Recognition of an acyltransferase surface by a nanobody

The target was a 1-acyl-sn-glycerol-3-phosphate acyltransferase from a candidate division Zixibacteria bacterium, possibly a single domain of it: MKLFYRFSSAAARIYAKIFYGVRVYGQENLNFEGPALLASNHISLFDPPLLGGMIPFEIHFMAKAELFEKPLFGRLISALNAFPVKRGMIDRRALKISGEILARGGRVLVFPEGTRQKSGILAKPRPGAAKLAIDYNVPVLPICLMNTNRLRHMIFSRNHLKICYGELIDTGSFMPDASEKERIYGLSDKIMAEIANLQEFLKTA

The binder began as this nanobody: DVQLQASGGGSVQAGGSLRLSCVASQNISNFWSMGWYRQVPGSQRERVALIRDDDPFYAGSVEGRFTISRDNAKNSIYLQMNNLKPEDSAVYYCRAVGTKYYWGQGTQVTVSS

Here is the predicted structure of the unmutated complex.
């Protein structure tokens, strides 16, 4: 793990714990080897830095291309494994970069909903995350975040931000008799259903 | 809570047809996908047909004989089963996918030689 990433991850972790309190469930599910796609619901701009701080290994994530045009900030997020994506589009360069990271044994954070869902209500998944997992034959780690959309109400609160890591979803044997298109849609739905299961758990945790 | 009510099962001779219906208690446009599974006693449920964004998908064993369709106005999906074979005999289940997996009660289909 890069030294600058390690320090920045620790800073984000300490900040989140001090100002918001974080409850983590399913930490044992992070104990795996090899590349993976990390699939999380998306409810706040804080979601990537929170996960970067709380996850003990390097993750890579997409960020809006415009952010990289700011000189110091663009260099900062690049050093923290962000890479650019064009807004609201199938971005073939971002998919290629994601694939290269996965092929090298890296781990990529994606948000299958495609946009932030500030209400916290889970949306119908877009197929892009599932397509990446299938194309590169990597497992998917489902993640659910709760209360990161309510940071203003959560400051100095204890035990209010919640993260749950689910079990890895195998993609290699997923629906082996189905066409590629059906496998992509089926895996998309399965990923979000597992995130929804984690969300239900967190509501009562 | 979502309720799925499957119906239309019955007995038919080989080569015959049946149409299964599944009515949801809520607007089916809110589900991500819906479909049909079938189960023979002692076996796992197997996928028969799925529909997502009006795109139908079929298991190889039923392709060309079965047609899945959706009617949002009636909150229903259908499975038209043509040229039925004895191996199609099973309990057929409707499934909807959203934030949860929802299953209907099964409807028995029996195809005689």
């Amino acid at each position: 793990m890069k030294l600058f990433y390690r320090f920045s991850s620790a800073a984000a972790r300490i900040y989140a714990k001090i100002f918001y309190g974080v409850r983590v469930y399913g930490q044992e599910n992070l104990n795996f080897e090899g590349p993976a796609l990390l699939a999380s619901n998306h409810i706040s701009l804080f979601d990537p830095p929170l996960l970067g701080g709380m996850i003990p290994f390097e993750i890579h994530f997409m960020a809006k291309a415009e952010l990289f045009e700011k000189p110091l900030f663009g260099r900062l997020i690049s050093a923290l494994n962000a890479f650019p994506v064009k807004r609201g589009m199938i971005d073939r360069r971002a998919l290629k970069i994601s694939g290269e990271i996965l092929a090298r044994g890296g781990r990529v954070l994606v948000f299958p909903e495609g946009t932030r869902q500030k209400s916290g209500i889970l949306a119908k998944p877009r197929p892009g995350a599932a397509k990446l997992a299938i194309d590169y034959n990597v497992p998917v780690l489902p993640i659910c975040l709760m209360n990161t959309n309510r940071l203003r109400h959560m400051i100095f609160s204890r035990n209010h931000l919640k993260i749950c890591y689910g079990e890895l979803i195998d993609t290699g044997s997923f629906m082996p008799d189905a066409s590629e298109k059906e496998r992509i849609y089926g895996l998309s739905d399965k990923i979000m259903a597992e995130i929804a299961n984690l969300q239900e758990f967190l509501k009562t945790a | 809570d979502v309720q799925l009510q499957a119906s239309g099962g019955g007995s038919v001779q080989a080569g015959g047809s049946l149409r299964l219906s599944c009515v949801a208690s809520q607007n089916i446009s809110n589900f991500w996908s819906m479909g049909w599974y079938r189960q023979v006693p002692g076996s796992q449920r197997e996928r028969v047909a799925l529909i997502r964004d009006d795109d139908p998908f079929y298991a190889g064993s039923v392709e060309g004989r079965f047609t899945i369709s959706r009617d949002n106005a009636k909150n229903s999906i259908y499975l038209q089963m043509n040229n039925l074979k004895p191996e199609d005999s099973a309990v057929y289940y409707c499934r909807a996918v959203g934030t949860k997996y929802y299953w209907g009660q099964g409807t028995q289909v029996t195809v005689s030689s």

The site comprised the target's helical residues K181, E182, Y185, D189, K190, M192, A193, A196 and E200, flanked by loop residues L122 to P125, M175 and D177 to S179. Numbering is sequential along each chain rather than by an antibody scheme, so residues up to 113 below belong to the binder and higher ones to the target. All structures and outcomes were computed, with no measured affinity behind them. Each variant was made from, and compared with, the best design so far, called the working design.

The first swap, K100R, changed a CDR3 lysine that lay against target E200. The prediction was about level, and the lysine stayed. Arginine kept the positive charge but made no lasting contact with the target, which suggested that this contact contributed little.

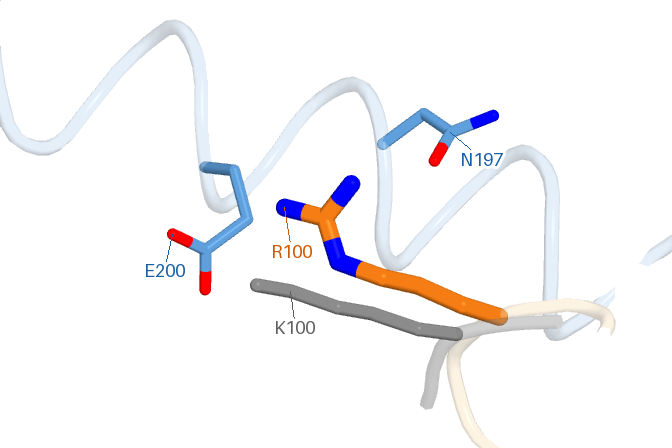
K100R near target N197 and E200, with the old side chain gray, the new one orange and target residues blue. The close-ups each come from a single predicted structure, whose polar contacts are dashed; the description keeps to bonds found in a majority of the models.

R52Q altered a CDR2 arginine that formed a salt bridge with target D189, packed against it and Y185, and hydrogen-bonded to the backbone of P125, while lying close to the like charge of K124. The variant was predicted to bind more weakly. It could not be placed on the target with confidence. Glutamine can donate hydrogen bonds but is shorter and neutral, so losing the salt bridge was a plausible cause.

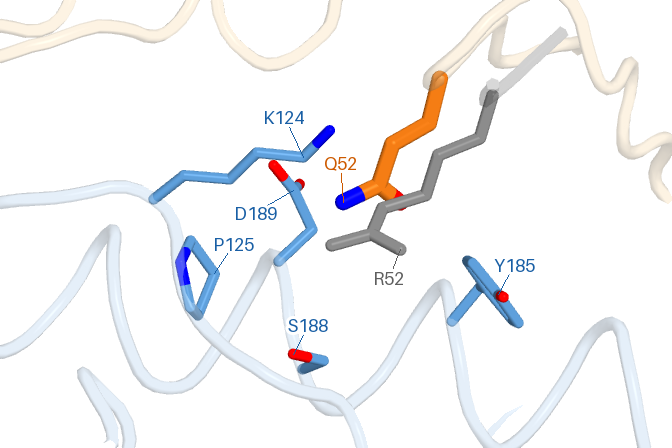
R52Q beside target K124, P125, Y185 and D189.

In CDR1, W32H replaced a tryptophan resting on target A123, K124, P125, D189 and M192. The calculation disfavored it and gave no reliable binding arrangement. The smaller, more polar histidine ring probably could not span the loop and helix as the broad indole had.

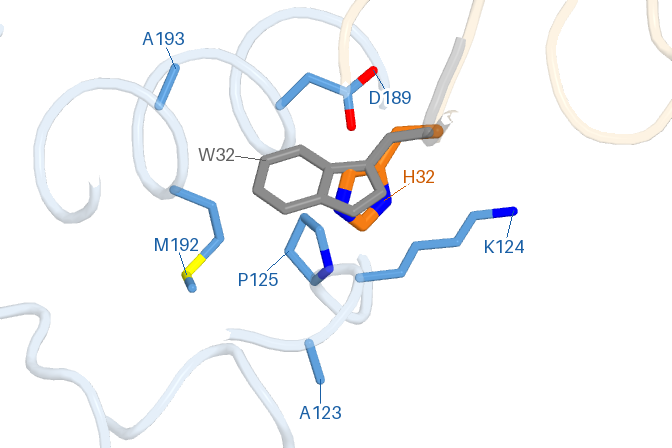
W32H, overlaid on the earlier design's pose, among target A123, K124, P125, D189 and M192.

R52E reversed the charge of the arginine paired with target D189. This variant came out behind in the prediction, with its position on the target uncertain. Although glutamate might have complemented K124, it would also have faced the negative charge of D189, a likely source of repulsion.

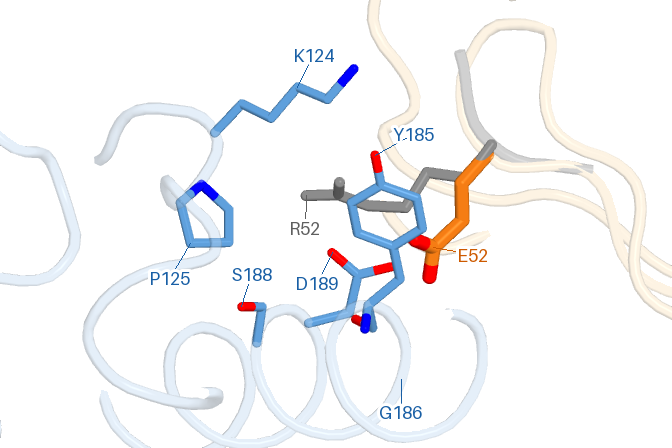
R52E, superimposed on the earlier design's pose, near target K124, Y185 and D189.

T99E changed a CDR3 threonine that only grazed target L122, A193 and A196. The score hardly moved, and threonine was retained. Glutamate brushed I121, L122, A196 and Q199, while binder W32 lost its packing on D189. The added charge apparently found no useful partner.

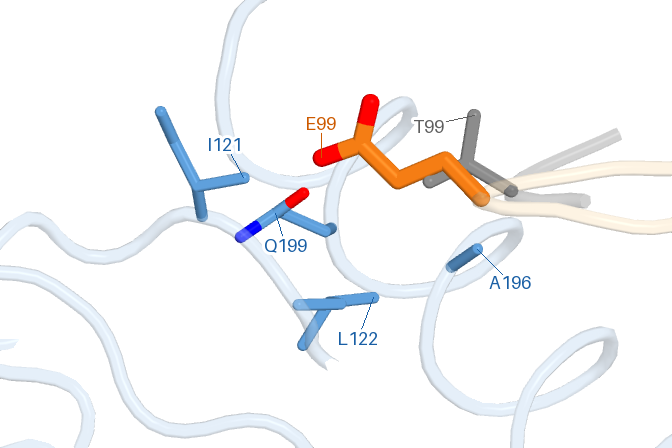
T99E near target I121, L122, A196 and Q199.

S33T added a methyl group to a CDR1 serine that hydrogen-bonded to target D189. The swap was predicted to boost binding and entered the working design. Threonine preserved the hydrogen bond, and binder R52 now packed against K124 without registering as a close pair of like charges. The branched side chain may have held its hydroxyl more steadily toward the aspartate.

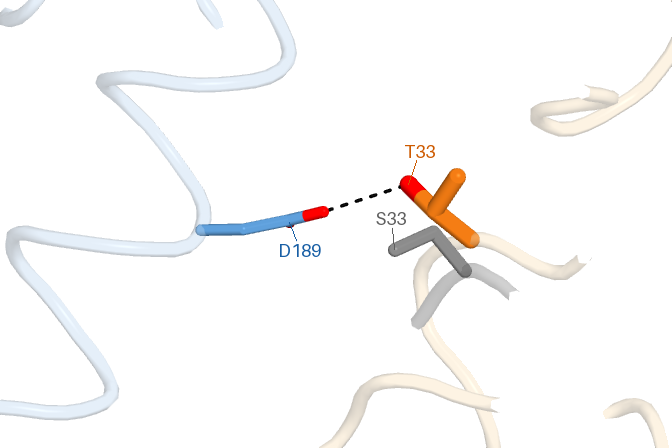
S33T opposite target D189.

R52Y put an aromatic ring in place of the arginine, which now packed on target K124 and Y185 while still bonding to D189 and the P125 backbone. The variant was far inferior by the score. No dependable pose emerged, and it seemed that a ring and hydroxyl could not stand in for a flexible, positively charged group.

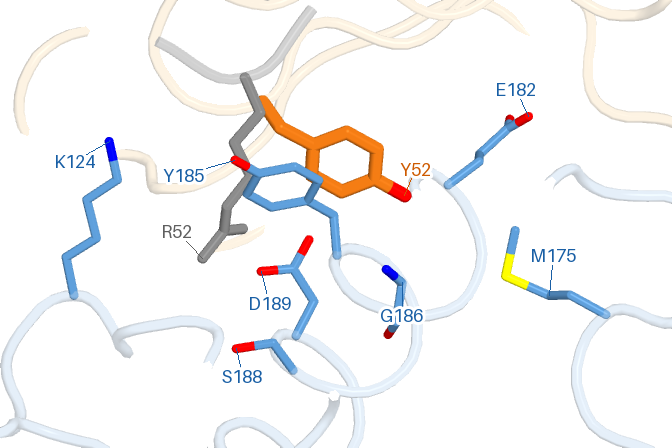
R52Y among target K124, E182, Y185 and D189.

R52M offered a long, nonpolar side chain in place of the same arginine, with its packing on target Y185 and its salt bridge to D189. Predicted binding diminished sharply. The placement was again uncertain. Methionine resembles the stem of arginine without its charged tip, which suggested that packing alone was insufficient here.

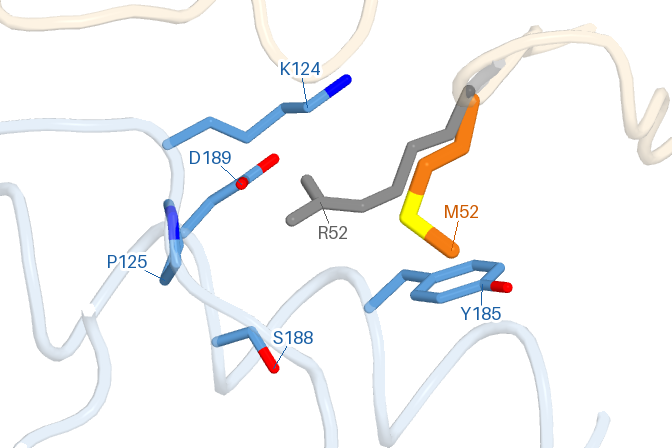
R52M, laid onto the earlier design's pose, beside target K124, P125, Y185 and D189.

T99V exchanged a hydroxyl for a methyl group on the threonine, which in the current working design sat against target A196. The calculation disfavored the swap. Valine made only glancing contact with L122 and A196, so greater hydrophobicity brought no better packing, even beside nonpolar residues.

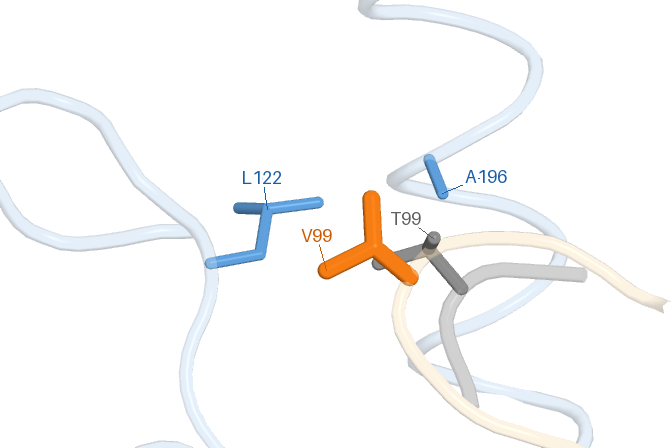
T99V next to target L122 and A196.

G98R introduced a long, charged side chain at a CDR3 glycine that had no persistent contact with the target. The variant came out far ahead in the prediction and became the working design. The arginine made no persistent contact either. Elsewhere, binder W32 lost its packing on D189, and R52 lost both its packing on K124 and its hydrogen bond to the P125 backbone, returning to a close approach of like charges with K124. These contacts did not explain the gain. Replacing a flexible glycine may have restrained the loop, but that remained conjecture.

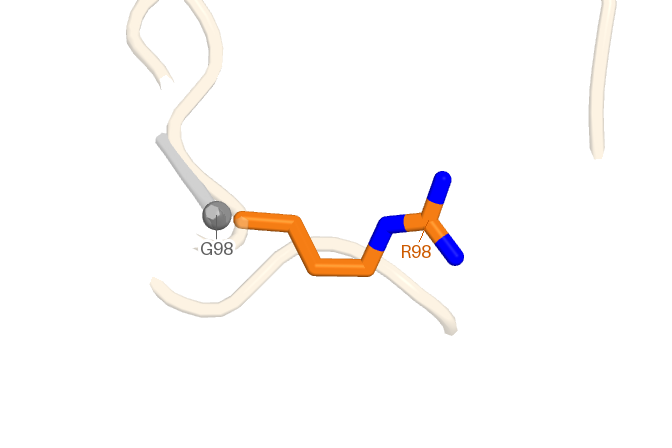
G98R, with no target residue near enough to be drawn.

T99A trimmed the neighboring threonine, by then resting on target L122, to a methyl group. This variant was predicted to bind more tightly and was carried forward. Alanine kept the L122 contact, binder K100 gained a salt bridge with E200, and binder L50 lost its packing on E182. Removing a branch next to the backbone may have let the loop settle. That would fit the setback with branched valine, though the neutral result with unbranched glutamate showed that it was at most part of the explanation.

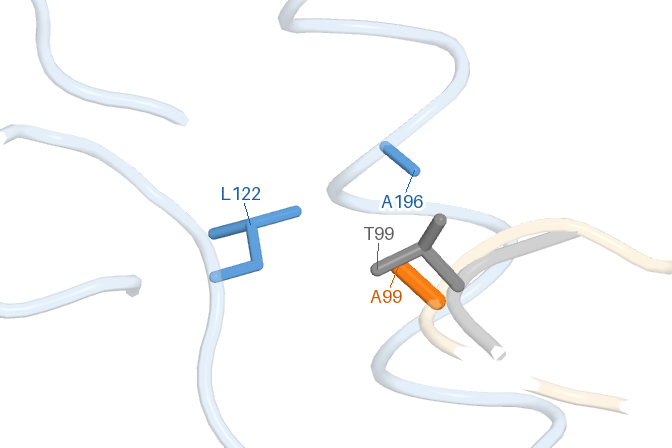
T99A beside target L122 and A196.

Y101N replaced a CDR3 tyrosine that lay against target A193. It was inferior by the score. Asparagine scarcely reached A193, and the small polar amide was probably a poor substitute for a flat ring covering an exposed methyl group.

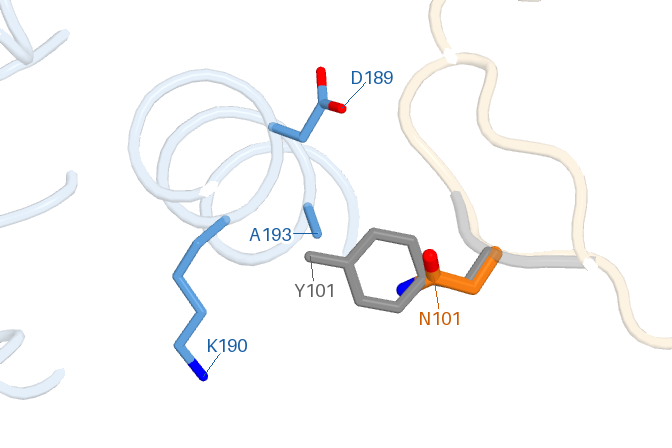
Y101N near target D189, K190 and A193.

K100R was tried again, now that the lysine both packed against target E200 and formed a salt bridge with it. Predicted binding was essentially unchanged, and lysine was kept. Arginine reproduced both interactions, so the two cations appeared interchangeable.

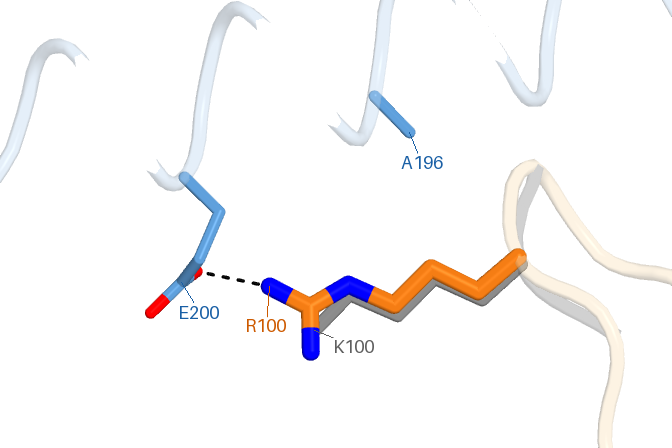
K100R in the later working design, near target A196 and E200.

T33W placed a large indole where threonine hydrogen-bonded to target D189. The calculation strongly disfavored it and could not settle on a trustworthy pose. The swap removed the hydroxyl shared by serine and threonine and probably crowded a position close against the helix.

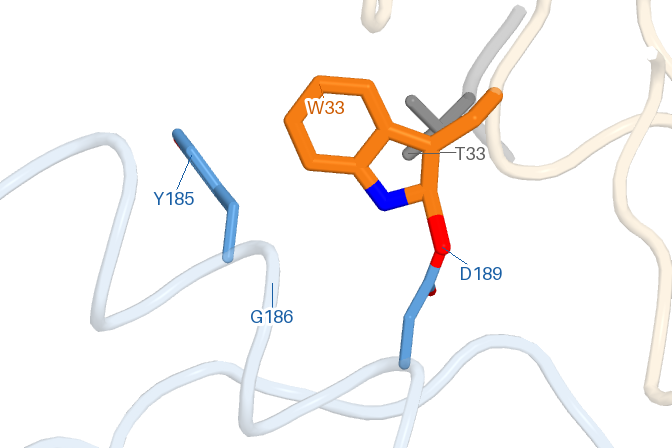
T33W beside target Y185, G186 and D189.

K100A removed the lysine's charge and most of the side chain that paired with target E200. The variant came out neither ahead nor behind, leaving the working design as it was. Alanine merely skimmed A196, and the salt bridge was gone. Together with the arginine variants, this implied that the E200 pairing was dispensable, and so was unlikely to account for the benefit of T99A. An exposed salt bridge often gains little because both charges interact well with water.

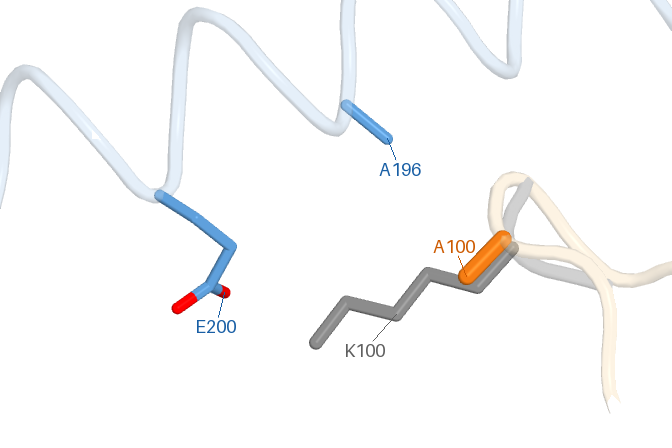
K100A near target A196 and E200.

R52N shortened and neutralized the arginine, which still packed on target Y185, paired with D189 and lay near K124. The swap was predicted to diminish binding. Asparagine kept the Y185 contact and escaped the like charge of K124, but lost the salt bridge. As with the other replacements here, the likely deficit was a positive charge able to reach D189.

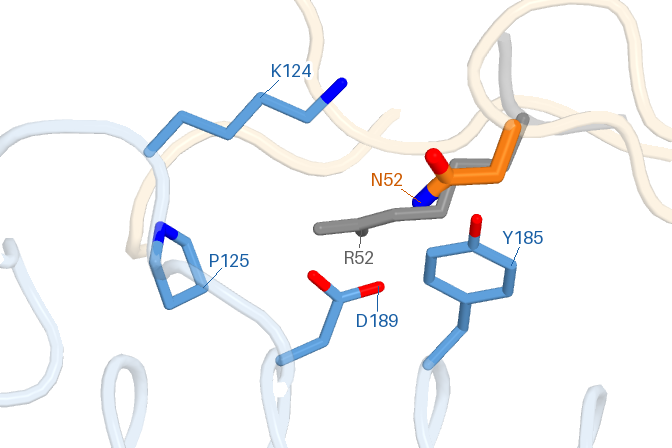
R52N among target K124, P125, Y185 and D189.

Y101Q tested a longer amide in place of the tyrosine on target A193. The variant fell far behind in the prediction. Glutamine held no stable contact with the target. Both amides thus pointed to the value of the ring, although the contacts did not clearly explain why glutamine cost so much more.

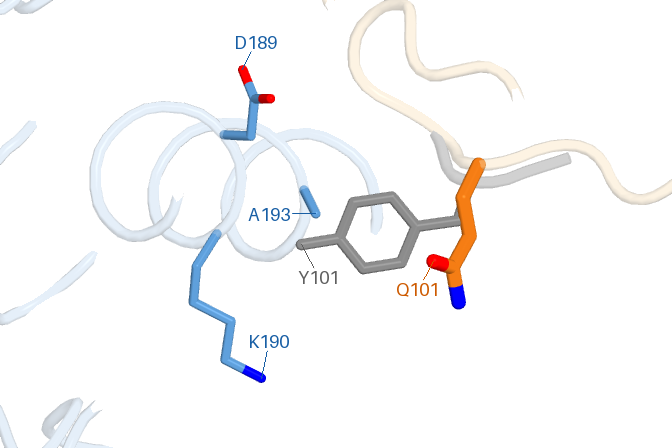
Y101Q near target D189, K190 and A193.

The best design overall carried S33T, G98R and T99A. It was far superior to the start by the score, and its interface was predicted with confidence.

Its sequence was: DVQLQASGGGSVQAGGSLRLSCVASQNISNFWTMGWYRQVPGSQRERVALIRDDDPFYAGSVEGRFTISRDNAKNSIYLQMNNLKPEDSAVYYCRAVRAKYYWGQGTQVTVSS

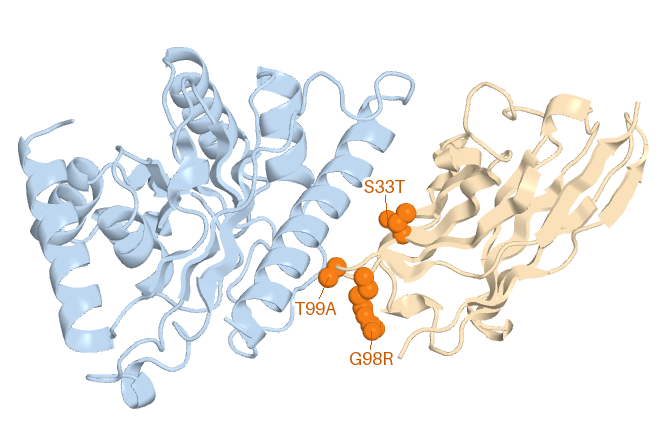
The whole final complex, with the target pale blue, the binder pale orange and the side chains that differ from the start as orange spheres.

The predictions favored a binder organized around target D189, with arginine at position 52 for a salt bridge and a small hydroxyl-bearing residue at 33, preferably threonine, for a hydrogen bond. On either side they favored broad aromatic rings: W32 over the target's A123 to P125 loop and M192, and Y101 over A193. Further contacts persisted but were never tested by swaps, namely the salt bridges from binder R47, D53 and D55 to target E182, K124 and K181, and the packing of binder F57 on K181, E182 and Y185 and of V97 on D189.

Within CDR3, the calculation preferred arginine to glycine at 98, despite its lack of steady target contact, and a small alanine at 99 against target L122. Position 100 accepted lysine, arginine or alanine about equally. The changes it argued against were neutral or acidic residues at 52, a bulky ring at 33, histidine at 32, valine at 99 and polar amides at 101.